A binder for this site on a YbaB/EbfC family nucleoid-associated protein from Mycolicibacterium faces a mixed chemical problem. Exposed strand backbone offers hydrogen bonds, neighboring helices and loops offer greasy side chains, and acidic residues lie scattered among both. Covering the nonpolar surface means pushing water aside, at a cost to any polar group left without a partner.

The target sequence is MSEVPSDDALCAFMTEYARQRSTSTVSGRQALAAVKAEAYSADEAVWACADGQGFVEALMIDDKAIAANTVQDLEDLISDALVDASSRGQAEGTIALSTVQSAYESAGLRSRNGKRITDAGEA

The starting design, a 69-residue minibinder, is SKEKQIRLDPELVKGPDKQIIVFTLDDDDDPKYAIYVKDVNKPDVELYIFDSEEEAEALAEELKKELEQ

The two are predicted to dock like this:
């Protein structure tokens, strides 16, 4: 018996890898959800916080800004804070996903994994 | 001192790529109702402001249905 893995052993290994990759996708989503990116509009009238997908989780608007601005100016202030928080969140989320992916590739599965990319889009 | 704070309900609609948030811009005399829509694949945002809570709720419901399809 050689030390070279049999085809059955390799297939079982690749099946377990696919299961772990599905778990890594869940961990990737958790890492994205843990990102908290903050941004302010001009004059700090609006503050927003977004996660790593760019989804906004909190929004604060100064009462004085609501009273002092036209609706159109307020739309601009709110949109500026939301876009900036979302953009920063996505940038931080990209880094967080890269960190997860690099840890996975450091486990030494990279070259064998490329051959068994999922069939999830075909059924 | 007083700050207006809008807490976003975690049950507000999130699809895989889209978020819809309904909130109020409270001016003491003239409240407005806002809907924010973010598609994370686009750089732009959509912000709709209504004088009527009913109109805002109706649009939000339609947008939620579209996400669930």
């Amino acid at each position: 018996m050689s030390e070279v893995p049999s085809d059955d052993a390799l297939c079982a290994f690749m099946t377990e890898y696919a299961r772990q990759r599905s778990t890594s996708t869940v961990s990737g989503r958790q890492a994205l959800a843990a990102v908290k990116a903050e941004a302010y509009s001009a004059d700090e009238a609006v503050w927003a916080c977004a996660d790593g997908q760019g989804f906004v989780e909190a929004l604060m608007i100064d009462d004085k800004a609501i009273a002092a601005n036209t609706v159109q100016d307020l739309e601009d202030l709110i949109s500026d804070a939301l876009v900036d928080a979302s953009s920063r969140g996505q940038a931080e989320g990209t880094i967080a996903l890269s960190t997860v992916q690099s840890a996975y590739e450091s486990a030494g599965l990279r070259s064998r994994n490329g051959k068994r990319i999922t069939d999830a889009g075909e059924a | 001192s007083k700050e207006k704070q809008i807490r976003l309900d975690p049950e507000l609609v999130k699809g895989p790529d889209k978020q819809i948030i309904v909130f109020t811009l409270d001016d003491d005399d003239d409240p407005k109702y806002a809907i924010y829509v973010k598609d994370v694949n686009k750089p732009d945002v959509e912000l709709y402001i209504f004088d009527s809570e009913e109109e805002a709720e109706a649009l939000a419901e339609e947008l939620k249905k579209e996400l669930e399809q």

All structures and effects on binding here are estimated by modeling, and none has been tested experimentally. Each mutant is made from, and compared with, the best design so far, called the template. Edits always refer to the binder.

The first mutant combines K2M, E3D, K4V and L8V. Binder K2 and E3 only graze the target near D63, K4 pairs its backbone with target I61 and rests on I66, and L8 lies against target V56, E57 and A58. Predicted binding holds steady versus the template. M2 now packs against target Y40, E44, W47 and D62, D3 brushes D62, and V8 moves to L59, but binder positions 4 and 6 lose their backbone hydrogen bonds to the target. Gains and losses may cancel, and the edits are not kept.

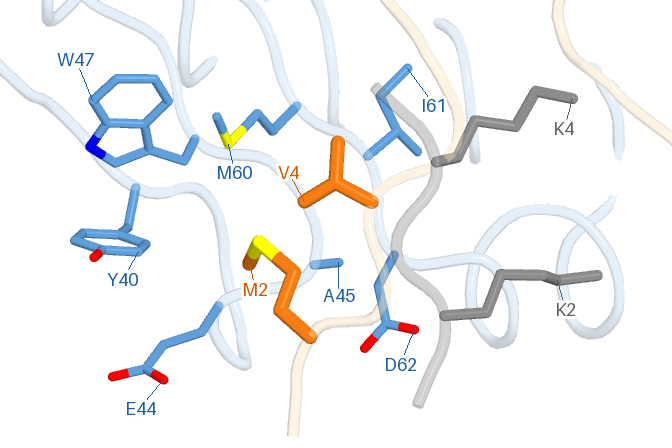
K2M and K4V near target Y40, W47, I61 and D62, with the old binder laid onto the new pose, old side chains gray, new ones orange and target residues blue. Each close-up shows one of several predicted models, with close polar atoms joined by dashes; the text goes by what most predictions agree on, which may be fewer bonds.

L8K alone replaces the binder leucine lying along target V56, E57 and A58. This variant is predicted to associate less readily than the template, and it has no reliable pose from which to read contacts. Lysine might seem to suit the nearby glutamate, but this spot probably favors a nonpolar side chain.

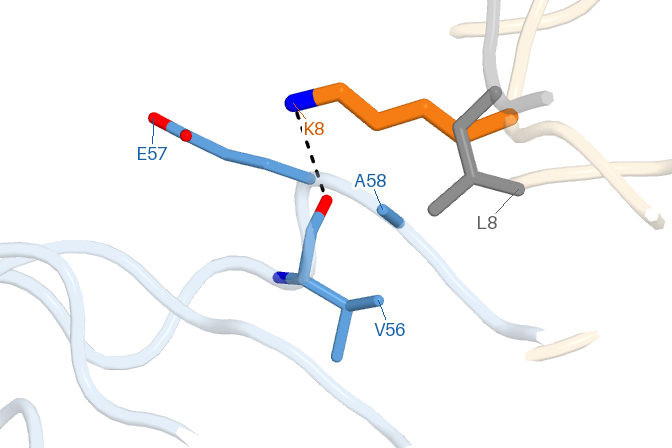
L8K beside target V56, E57 and A58.

R7M changes a binder loop arginine that has no lasting contact with the target. Modeled binding is preserved. Methionine finds no steady partner either, which suggests that added hydrophobicity does little without a surface to cover. The template keeps R7.

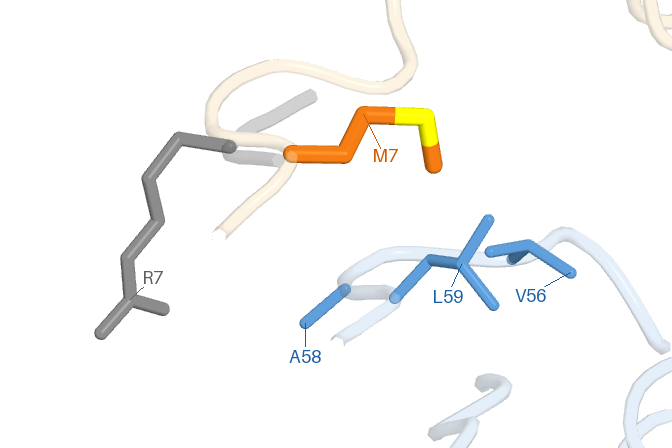
R7M with target V56, A58 and L59.

Next come I6T, P16H, Y36M and K38E together. Binder I6 bonds to the backbone of target L59 and packs against L59 and I61, while Y36 covers target V56 and L82. P16 and K38 make only glancing contacts. The model says this set greatly weakens the interface, and it cannot place the binder with confidence. A smaller, more polar residue at position 6 is a plausible cause, but no edit can be singled out.

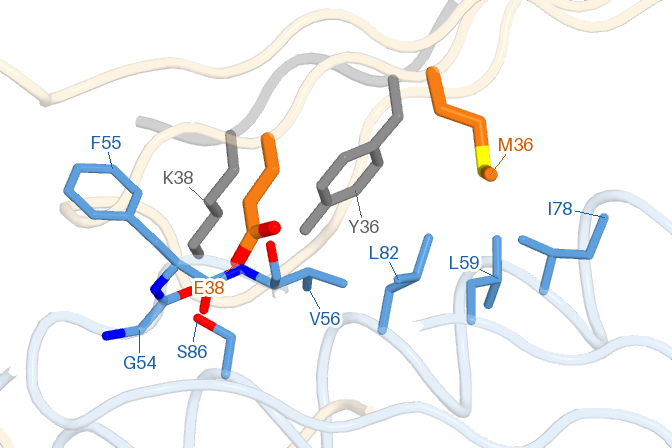
Y36M and K38E laid onto the template's pose, near target G54, V56, L82 and S86.

L25P alters a residue in the binder's second strand that rests on target I78. Under this edit the interface is expected to become weaker, and the pose is uncertain. Proline lacks a backbone NH and fits poorly within a strand, so it may disturb the binder's sheet as well as remove the leucine's packing.

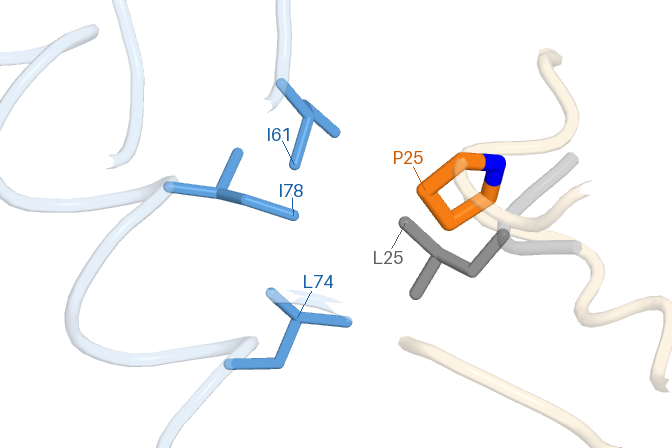
L25P near target I61, L74 and I78.

F23E replaces the binder ring that packs against target L59. Predicted binding deteriorates sharply versus the template, with no dependable pose. The likely reason is that a carboxylate gives up favorable hydration when pressed against a leucine, which offers nothing in return.

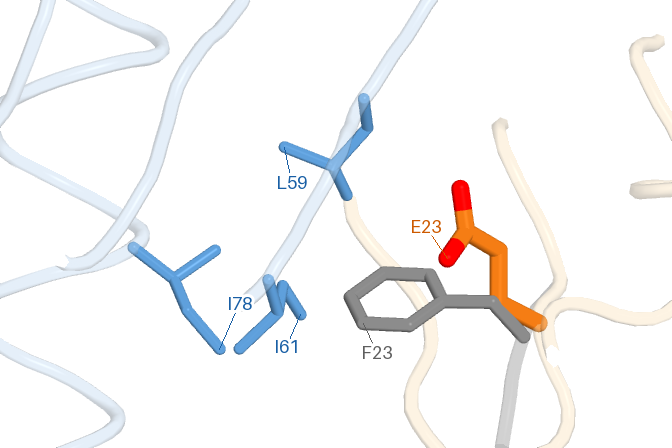
F23E laid onto the template's pose, near target L59, I61 and I78.

Another mutant carries L8I, K14L, Q19E and Y36K. Binder L8 and Y36 both touch target V56, K14 and Q19 lean on target F55, and Q19 also hydrogen-bonds to the V56 backbone. The variant is predicted to associate far less readily than the template, and its placement is unresolved. Two new charges beside a nonpolar patch could explain this, though their effects cannot be separated from the other edits.

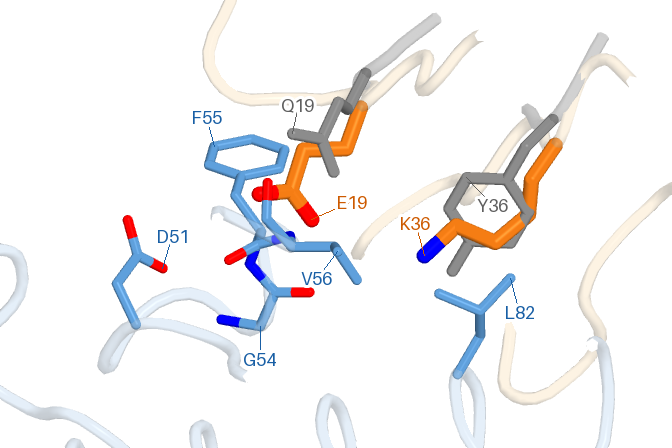
Y36K and Q19E laid onto the template's pose, near target F55, V56 and L82.

E3R, K4Y, R7F and L25K arrive together. Binder E3 skims target M60, I61 and D63, K4 holds target I61 and I66, R7 has no steady partner, and L25 meets target I78. Modeled binding is greatly diminished, and no trustworthy pose emerges. Lysine facing an isoleucine is one suspect, but the new residues at the binder's N-terminal end may contribute too.

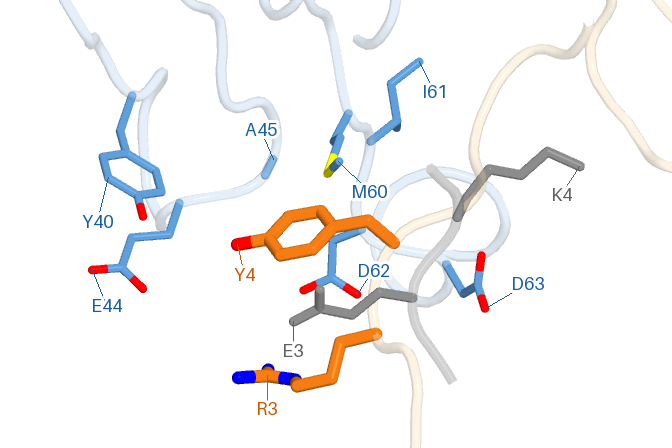
K4Y and E3R near target M60, I61, D62 and D63.

The next mutant has K18L, L25I, K38E and I49S. Binder K18 and K38 barely reach the target, whereas L25 packs against target I78 and I49 against V71 and E75. The model says these edits weaken the interface considerably, leaving the pose in doubt. Two contacts with the target's helical surface change along with the binder's charge, so the cause remains open.

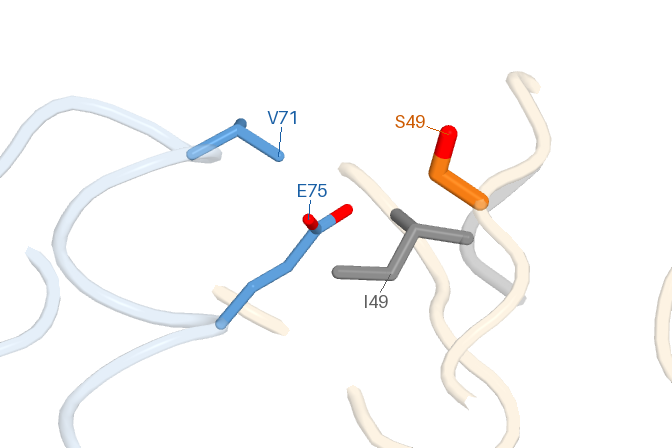
I49S laid onto the template's pose, beside target V71 and E75.

Q19M alone changes the binder glutamine that rests on target F55 and hydrogen-bonds to the backbone of V56. Under this edit the interface is expected to become weaker, and the binder's position is uncertain. Methionine has similar reach but no amide, suggesting that nonpolar packing cannot make up for that hydrogen bond.

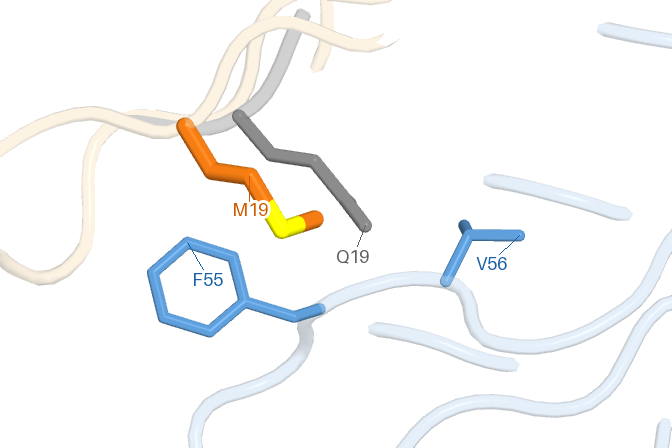
Q19M beside target F55 and V56.

L25K, now on its own, replaces the binder leucine touching target I78. Predicted binding deteriorates versus the template, without a settled pose. Lysine is comfortable in a strand, so this result, taken with the proline one, suggests that the nonpolar side chain itself matters.

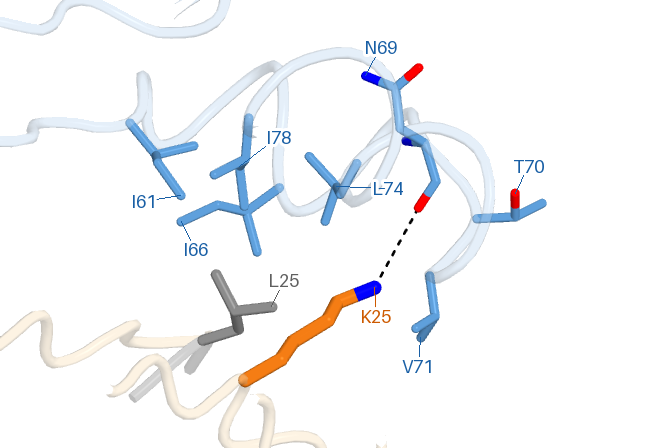
L25K among target I61, I66, V71, L74 and I78.

Q19L returns to the binder glutamine that contacts target F55 and the V56 backbone. The variant is predicted to associate far less readily than the template and cannot be placed reliably. Like methionine, leucine has no side-chain group to replace the amide's hydrogen bond. Its shorter, branched shape may add a poor fit.

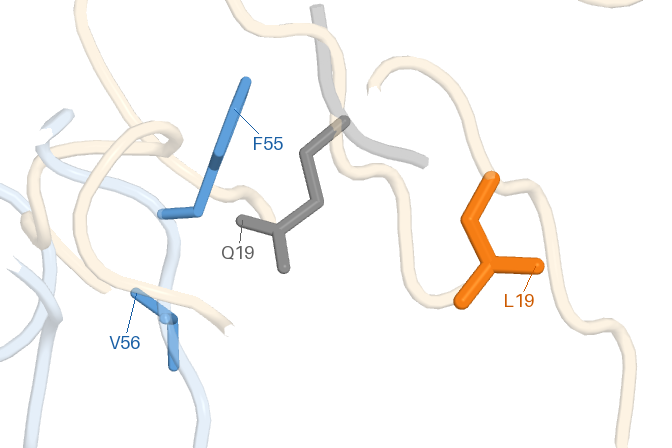
Q19L laid onto the template's pose, beside target F55 and V56.

K14F, D17E, Q19M and I49V make up the next mutant. Binder K14 and Q19 lie against target F55, D17 grazes it, and I49 covers target V71 and E75. Modeled binding is strongly diminished, with no clear pose. The drop exceeds that of Q19M alone, so the other edits probably add to it, though it is unclear which.

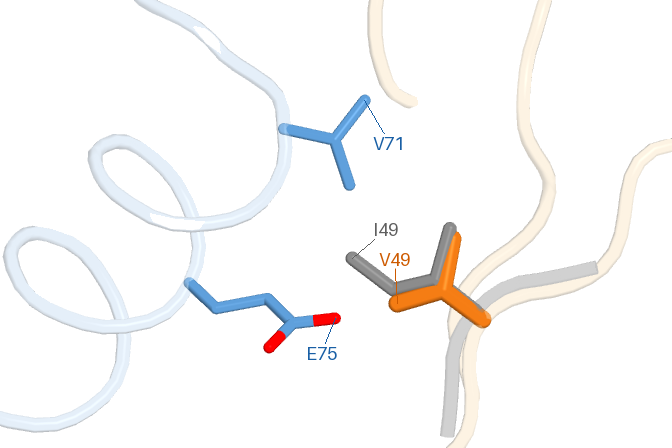
I49V laid onto the template's pose, near target V71 and E75.

I49A trims the binder side chain that sits on target V71 and E75. The model says the interface remains about as strong, although the pose shifts. A49 only brushes target E75, binder K4 and I6 lose their backbone bonds to the target, and binder L47 leaves target I78. Meanwhile binder K38 gains packing on target F55 and a hydrogen bond to Q90. The rearrangement appears to compensate, so an unchanged outcome need not mean an idle residue. The template keeps I49.

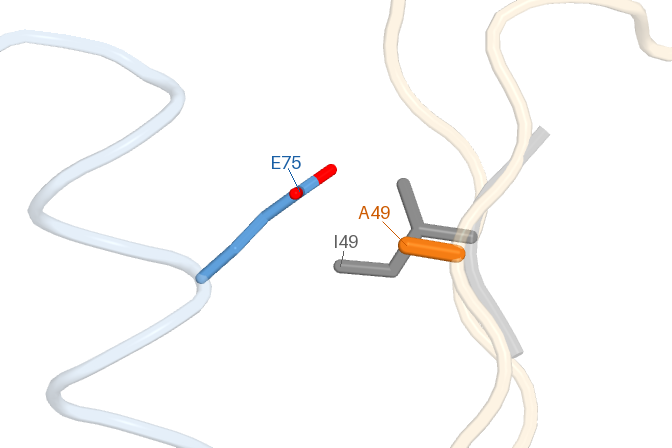
I49A beside target E75, with the old binder laid onto the new pose.

Y36L changes the tyrosine in the binder's third strand that covers target V56 and L82. Under this edit the interface is expected to become stronger. L36 keeps the contact with target L82, while its V56 contact drops away, as does that between binder V45 and target V83. These contacts do not explain the gain. Perhaps a compact leucine without a hydroxyl suits the aliphatic patch, and the earlier methionine and lysine, each accompanied by other edits, cannot test that idea. This mutant becomes the template.

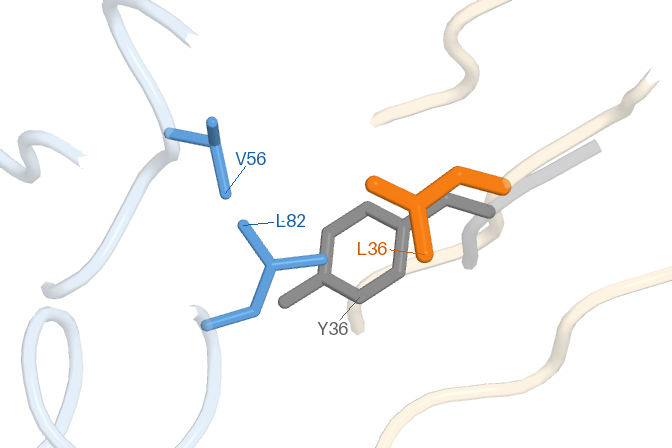
Y36L with target V56 and L82.

K2R, Q19L, L25F and D26T are added to that template. Here binder Q19 packs against target F55 and V56 and bonds to the V56 backbone, L25 touches target L74, and K2 and D26 graze target D63 and I66, respectively. Predicted binding deteriorates sharply, and the pose is unreliable. Q19L had a similar effect alone and could be enough, which leaves the other edits hard to judge.

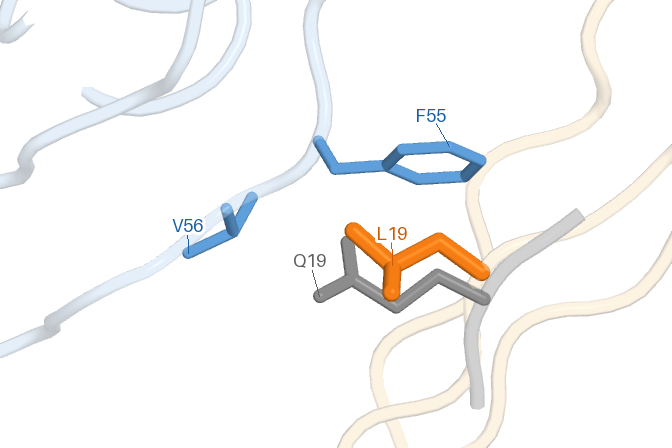
Q19L laid onto the template's pose, near target F55 and V56.

The next mutant combines E3M, K4I, L8F and D30G. In the template, binder E3 rests on target M60, K4 pairs its backbone with target I61, L8 lies along target V56 to A58, and D30 has no steady contact. This variant is predicted to associate far more readily than the template. M3 spreads across target W47, M60, I61 and D62. I4 keeps the backbone bond and packs against target D63, F8 extends to target L59, and G30 stays out of contact. Binder S1 and K2 gain hydrogen bonds to target D62 and D63, respectively, and binder V45 regains target V83.

Broader nonpolar coverage, with one less negative charge near the target's aspartates, probably helps secure the strand pairing. No edit earns the credit alone, and all four enter the template.

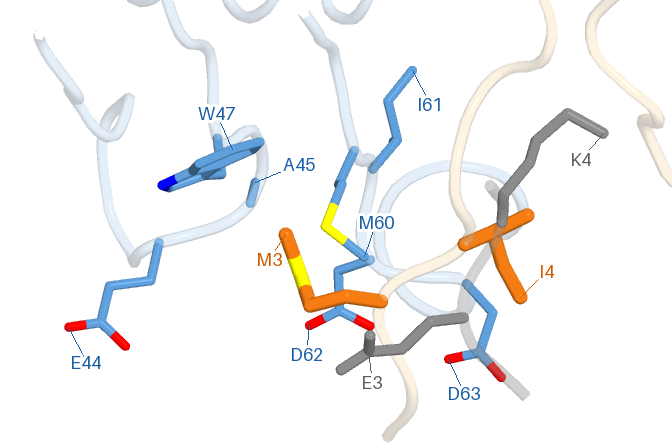
E3M and K4I near target W47, M60, I61, D62 and D63.

P10K changes a binder loop proline with no steady target contact. Modeled binding is preserved. Lysine makes no lasting contact either, consistent with a position outside the interface, and the template keeps P10.

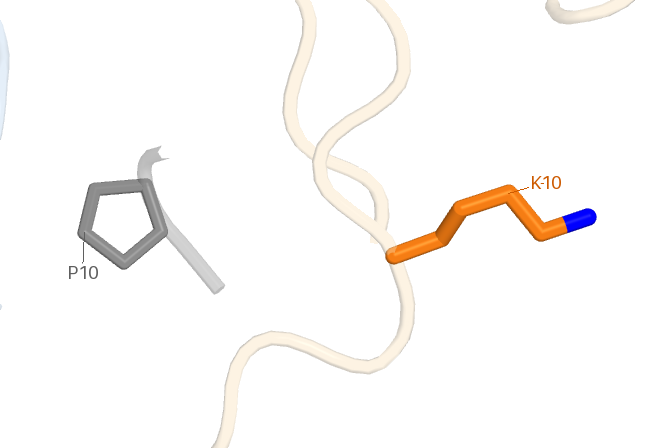
P10K, with the old binder laid onto the new pose and no target residue close enough to draw.

The best design overall carries E3M, K4I, L8F, D30G and Y36L. It has a confidently modeled interface and is predicted to bind far better than the start. Its sequence is SKMIQIRFDPELVKGPDKQIIVFTLDDDDGPKYAILVKDVNKPDVELYIFDSEEEAEALAEELKKELEQ

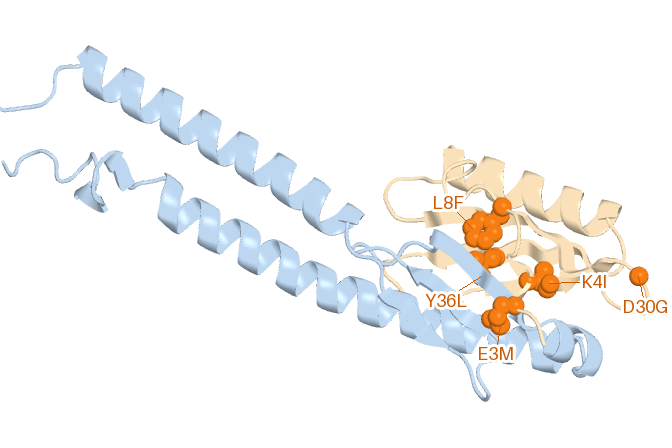
The final complex, with the target pale blue, the binder pale orange and side chains that differ from the start shown as orange spheres.

For this target, the predictions favor a binder that pairs with the exposed strand and covers the nonpolar surface around it. Binder positions 2, 4 and 6 supply backbone hydrogen bonds to target D63, I61 and L59, respectively. Methionine at 3, isoleucine at 4 and 6, and phenylalanine at 8 provide the accompanying packing, although the evidence for the new residues comes as a group.

On the binder's sheet, the predictions favor phenylalanine at 23 against target L59, leucine at 36 against V56 and L82, and leucine at 25, even though that residue has no firm contact in the final model. Binder V45, L47 and I49 cover the helical surface from target V71 to V83, with alanine tolerated at 49 in a shifted pose. Position 19 appears to need a polar side chain, such as glutamine's amide, that can bond to the backbone of target V56. The changes to avoid are lysine at 8 or 25, glutamate at 23, proline at 25, and nonpolar replacements for Q19.